# Side-chain swaps in a minibinder against a STAS/SEC14 domain protein

The binder covers a mostly helical patch on a STAS/SEC14 domain-containing protein from Gammaproteobacteria. Leucine, isoleucine and phenylalanine side chains cluster around a glycine there, bordered by charged and polar residues and a loop with accessible backbone.

Target sequence: MTPNYDISQDDHNITWVVLHEPHSLDDLIEVVADVADNYPNRLRLYDMRKFTFNLSSEDVQAISEFGKIKFKNPGRIALLVKDKLSFGIMRIFEAHRSQAGIARIRVFWEDAEAINWLRQEAKDMDATD

Starting binder, 63 residues: MDEEFEELLEALAENGFTESQVRRLRDNAVDAYRRAGGGSVEAYRAIMEALRELVDLAREENQ

The binder's second helix runs from the target loop at Phe53 across target Leu85, Ile89 and Ile92. Its third helix lies against target Phe87 and Gly88 and forms salt bridges with Lys84 and Arg91. Every structure here is modeled, and every verdict on binding is computed rather than measured. Each variant is built on and compared with the parent, the best design so far.

1. N15Y+D31L+R35S+L54H ranks far worse than the parent. Before the swaps, binder Leu54 rests against target Lys84, Phe87 and Gly88, while binder Asp31 hydrogen-bonds to target Ser57. The variant cannot be placed reliably, so its contacts are unknown. A polar ring in a greasy spot and the loss of the aspartate are both plausible costs.

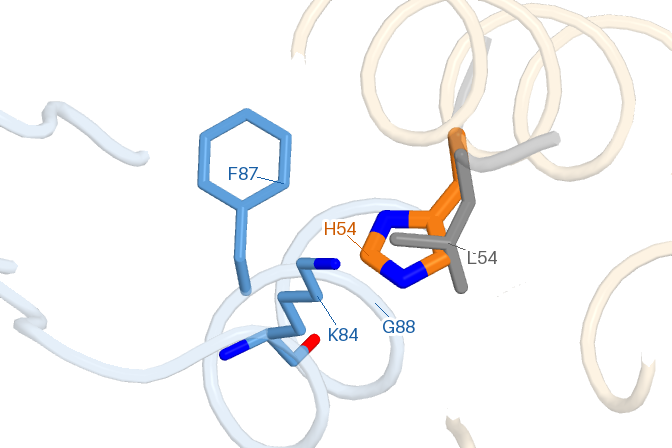
L54H is shown with target Lys84, Phe87 and Gly88, with the old side chain gray, the new one orange and target residues blue. In every panel, a dashed line is a polar contact in that particular model; a bond that most other predictions lack is treated as absent in the text.

2. L25I+R35Q+A50S+E53Y gives much lower predicted affinity, with no dependable model of the complex. In the parent, binder Leu25 covers target Leu85, Gly88 and Ile89, and binder Glu53 pairs with target Arg91. Tyrosine cannot make that salt bridge, and isoleucine's different branching may fit less well, but the effects cannot be separated.

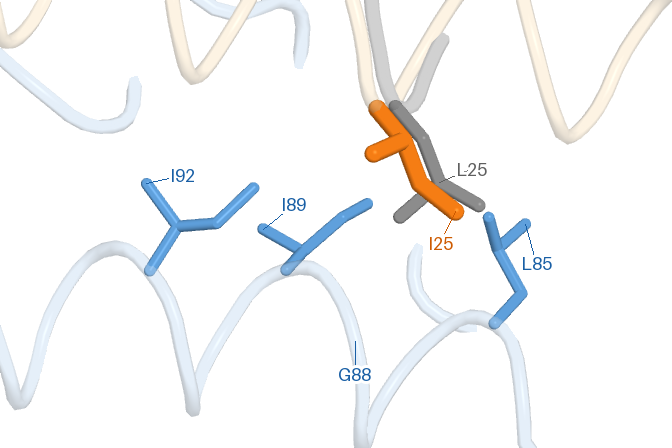
L25I is shown with target Leu85, Gly88, Ile89 and Ile92.

3. E42R+A50R ranks about level with the parent, which stays. Binder Ala50 touches target Arg91 and Ile92. Arginine there reaches target Ala95 and forms a salt bridge with Glu94, but sits close to the like charge of Arg91. Binder position 42 also loses its backbone hydrogen bond to target Gln99, so gains and losses may cancel.

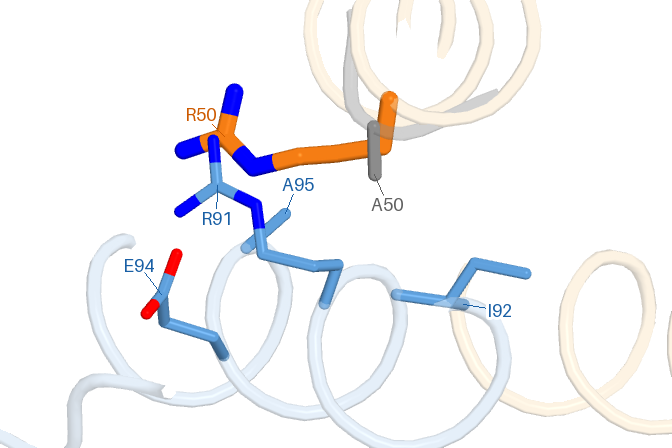
A50R is shown with target Arg91, Ile92, Glu94 and Ala95.

4. R24M+E42P ranks better and becomes the parent. Binder Arg24 hydrogen-bonds to the backbone of target Phe53 and Leu55. Methionine gives up those bonds, keeps contact with Phe53 and Leu85, and adds Ile89. Binder Pro42 only grazes target Gln99. A flexible nonpolar chain probably suits this hydrophobic corner, though proline could also help by steadying the start of the third helix.

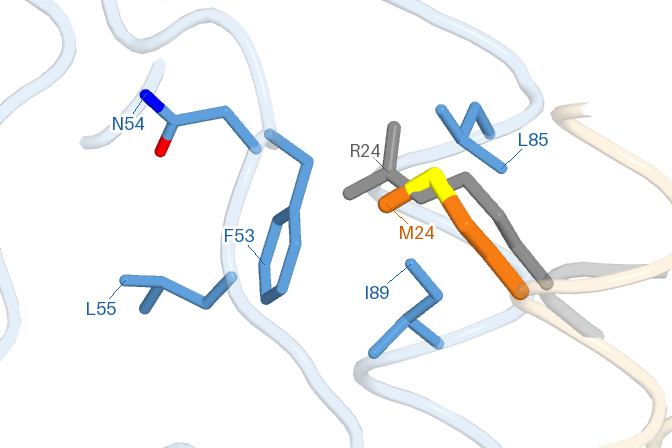
R24M is shown with target Phe53, Asn54, Leu55, Leu85 and Ile89.

5. With A50L+E61L, predicted affinity is far lower, and the binder's placement is uncertain. Leucine cannot replace the salt bridge from binder Glu61 to target Lys84. Binder Leu50 may also sit awkwardly by target Arg91, although the tolerated arginine in variant 3 argues against size alone.

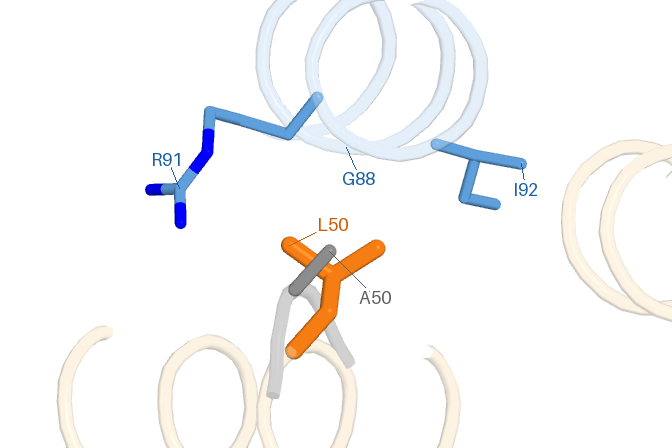
A50L is shown with target Gly88, Arg91 and Ile92.

6. N15L+F17Y+R35E+L57Y ranks much worse. The binder's new tyrosines keep the old contacts, position 17 with target Lys84 and position 57 with target Phe87. Binder Glu35 retains target Gln61 and adds His96, but brings negative charge near target Glu65. Repulsion is a reasonable suspect, though the other swaps may contribute.

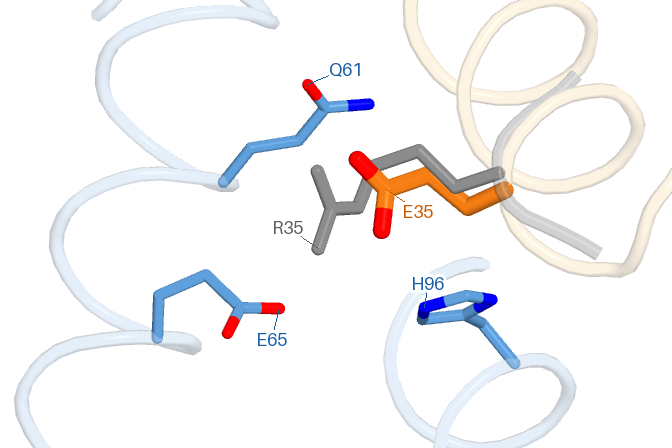
R35E is shown with target Gln61, Glu65 and His96.

7. F17Q+N28M lowers predicted affinity sharply. In the parent, binder Phe17 leans on target Lys84, and binder Asn28 lies between target Ser57 and Ile92. No trustworthy arrangement emerges for the variant, so the cost could come from losing the aromatic ring, the polar amide or both.

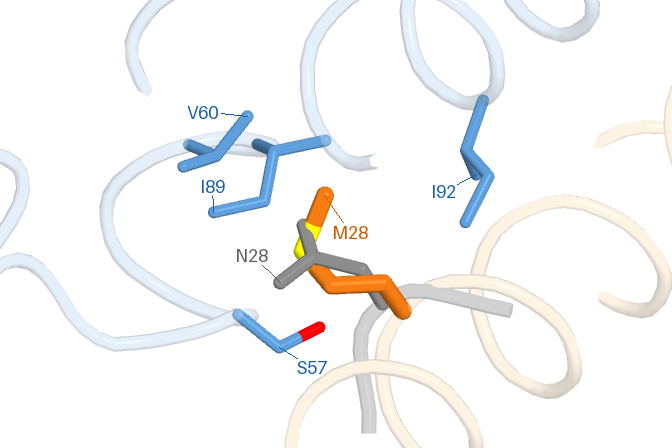
N28M is shown with target Ser57, Val60, Ile89 and Ile92.

8. F17V+Q21M+N28D+A29N ranks far below the parent and leaves the complex unresolved. The swaps shrink binder Phe17 and alter binder Gln21, which rests on target Leu85. They would also put a charge and an extra amide near target Ile92, where shedding water is likely to be costly for polar groups.

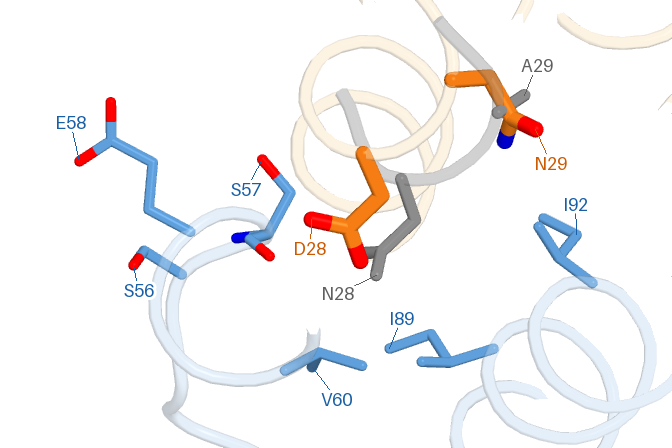
N28D+A29N is laid onto the parent's pose, with target Ser56, Ser57, Glu58, Val60, Ile89 and Ile92.

9. E10R+A13R+N28H+Y33D leaves predicted affinity essentially unchanged and is not kept. Binder His28 retains the asparagine's contacts, adds target Phe53, Ser56, Val60 and Ile89, and hydrogen-bonds to the backbone of Leu55. The other swapped positions make no lasting contact with the target. The contacts do not explain the flat result, though those swaps might offset a gain by unsettling the binder itself.

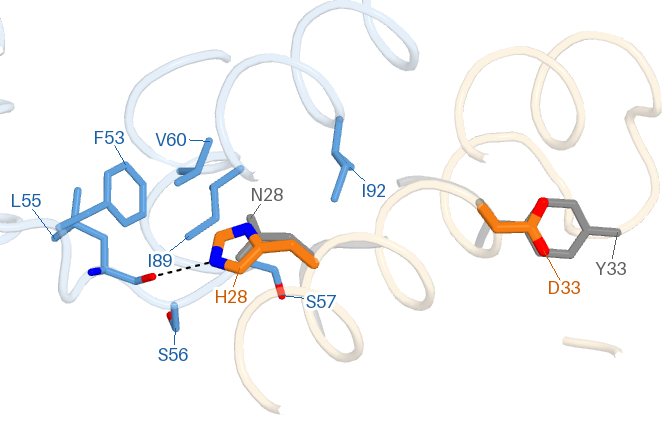
N28H+Y33D is shown with target Phe53, Leu55, Ser56, Ser57, Val60, Ile89 and Ile92.

10. A32Q+P42H+A50E+L54E ranks far worse, with no reliable placement. The parent sets binder Ala32 against target His96, Ala50 against Arg91, and Leu54 against Lys84 and Gly88. Despite the positive charges nearby, a glutamate at binder position 54 would probably be partly buried over the glycine, a poor setting for a carboxylate.

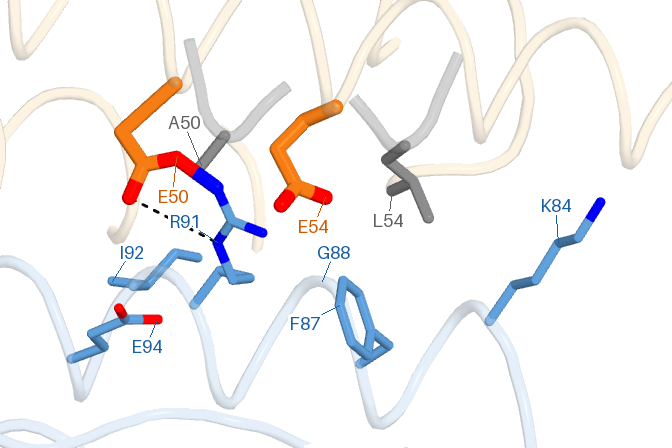
L54E+A50E is shown with target Lys84, Phe87, Gly88, Arg91, Ile92 and Glu94.

11. N28H+L57I has higher predicted affinity, and both swaps carry forward. Binder His28 again spreads from the target loop to Val60, Ile89 and Ile92, here hydrogen-bonding to the backbone of Leu55 and Ser57. Its ring offers polar nitrogens and a flat face, which seems apt for this mixed site. Binder Ile57 keeps target Phe87 and adds Lys84 and Trp109, so either swap may supply the gain.

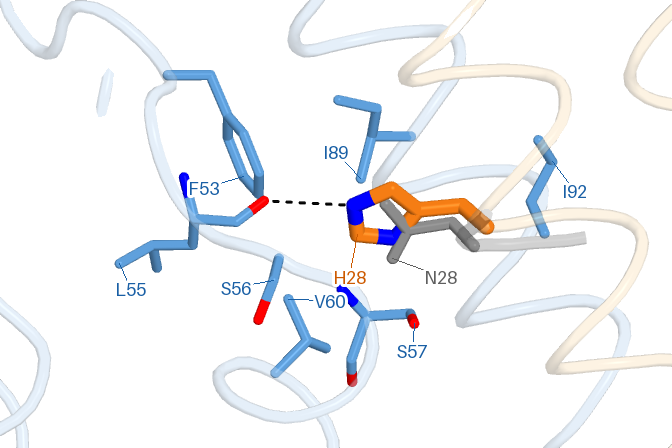
N28H is shown with target Phe53, Leu55, Ser56, Ser57, Val60, Ile89 and Ile92.

12. H28W+A36Q ranks far worse than this new parent. Binder Trp28 keeps the bond to target Leu55 and reaches Phe93, but loses Ile92 and the bond to Ser57. Binder Met24 slips off target Phe53 and Asn54 toward Leu85 and Ile89. Although binder Gln36 gains hydrogen bonding to target His96, the bulky indole may disturb the fit along the loop.

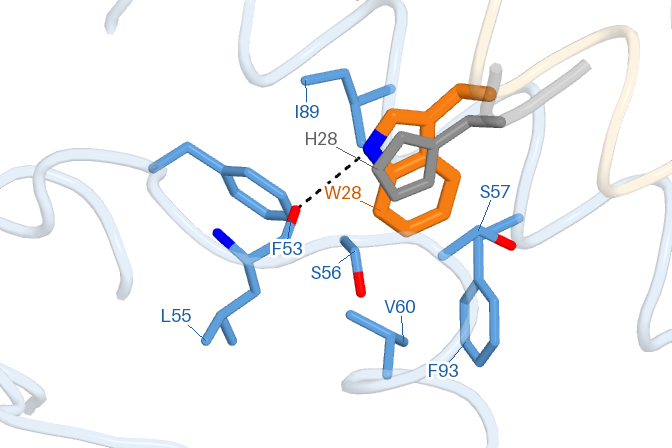
H28W is shown with target Phe53, Leu55, Ser56, Ser57, Val60, Ile89 and Phe93.

13. For H28M+R35H+A36S+A43S, predicted affinity is lower. Binder Met28 still meets target Val60, Ile89 and Ile92 but makes none of histidine's hydrogen bonds to the target backbone. Binder His35 adds contact with target His96. The result suggests that nonpolar contact alone is insufficient at position 28, though the accompanying swaps blur the inference.

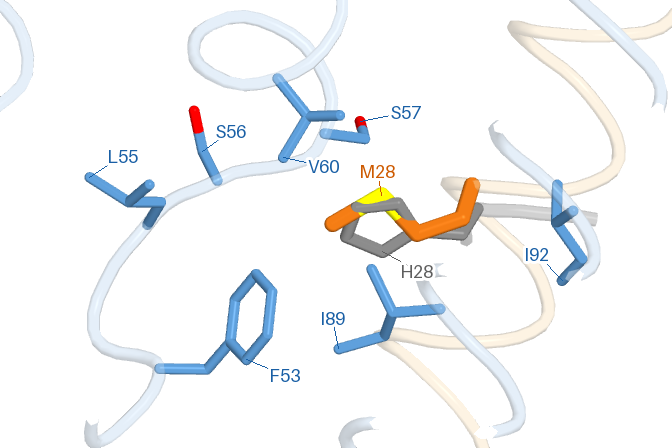
H28M is shown with target Phe53, Leu55, Ser56, Ser57, Val60, Ile89 and Ile92.

14. F17L+R35Y+A50P+L51S ranks worse. Binder positions 17 and 35 keep their partners, and Pro50 adds target Ile92, but binder His28 loses Ile92 and binder Leu25 loses target Leu85. A proline in mid-helix breaks backbone hydrogen bonding, and serine removes hydrophobic bulk next to it, so the binder's own shape may suffer.

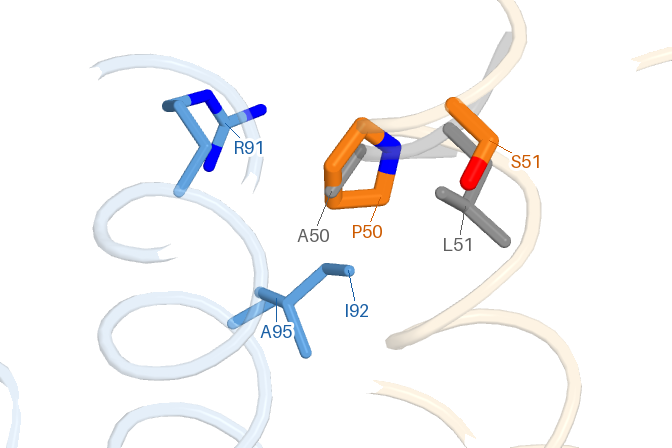
A50P+L51S is shown with target Arg91, Ile92 and Ala95.

15. R35K+I57R brings lower predicted affinity. Binder Arg57 keeps only target Trp109, giving up the isoleucine's contacts with Lys84 and Phe87. Binder Lys35 merely brushes target Gln61, on which the arginine rests. Both swaps thin the interface, which probably accounts for the drop.

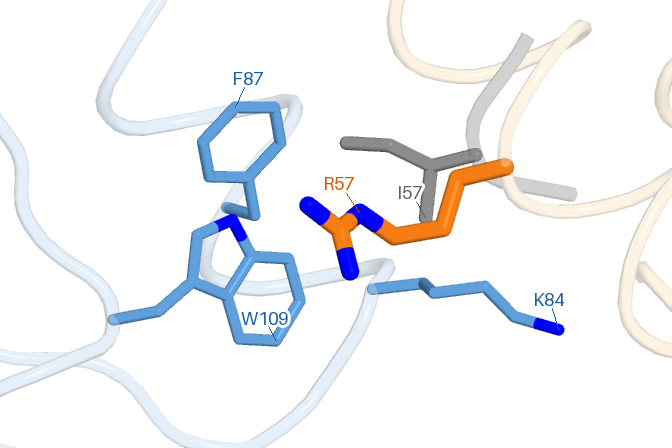
I57R is shown with target Lys84, Phe87 and Trp109.

16. D2S+Y33I+E49D+E61D ranks better and is kept. Binder Asp61 preserves the salt bridge to target Lys84 with a shorter side chain, while Ser2, Ile33 and Asp49 have no persistent target contact. Elsewhere, binder Arg35 gains target His96, and binder Ala43 and Ala46 settle against target Gln99, while a backbone hydrogen bond to His96 and a contact with Ala95 are lost. A small repositioning may be responsible, but the contacts single out no swap.

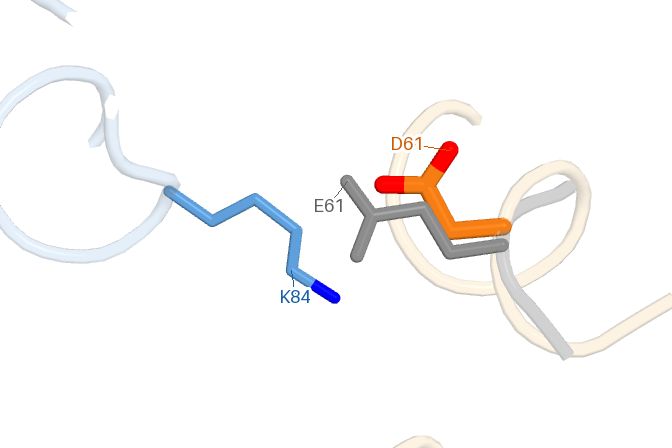
E61D is shown with target Lys84.

Variant 16 is the best design overall. It carries D2S+R24M+N28H+Y33I+E42P+E49D+L57I+E61D, ranks far better than the start and has a confidently modeled interface.

Final sequence: MSEEFEELLEALAENGFTESQVRMLRDHAVDAIRRAGGGSVPAYRAIMDALRELVDIAREDNQ

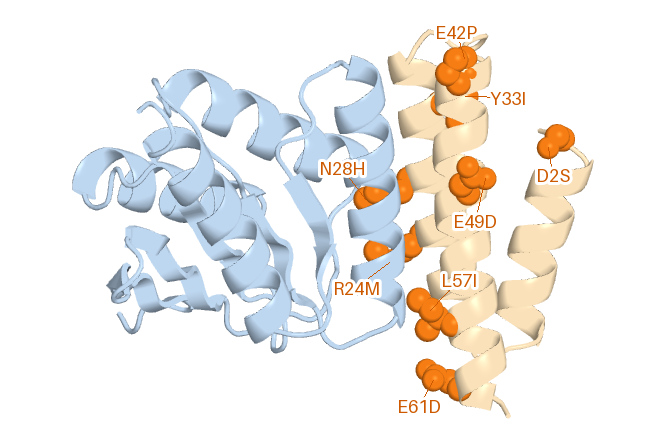
The whole final complex is shown with the target pale blue, the binder pale orange and side chains that differ from the start as orange spheres.

## What this target wants from a binder

The predictions favor a nonpolar center. Binder Leu25 and Leu54 lie over target Gly88 and its neighbors, Met24 sits by target Phe53, and Ile57 meets target Phe87 and Trp109. At binder position 28 they favor histidine, which can hydrogen-bond to the backbone of target Leu55 while covering Val60, Ile89 and Ile92.

Around that center, the better-ranked designs keep acidic residues at binder positions 53 and 61, facing target Arg91 and Lys84. They also retain binder Phe17 on target Lys84, Asp31 on target Ser57 and Arg35 on target Gln61.

The predictions disfavor variants with polar or charged residues at binder position 54, arginine at 57, glutamate at 35, proline at 50, or tryptophan, methionine or aspartate at 28. The same goes for variants that remove either acidic partner. Because every variant combines swaps, these preferences remain inferences about the individual positions.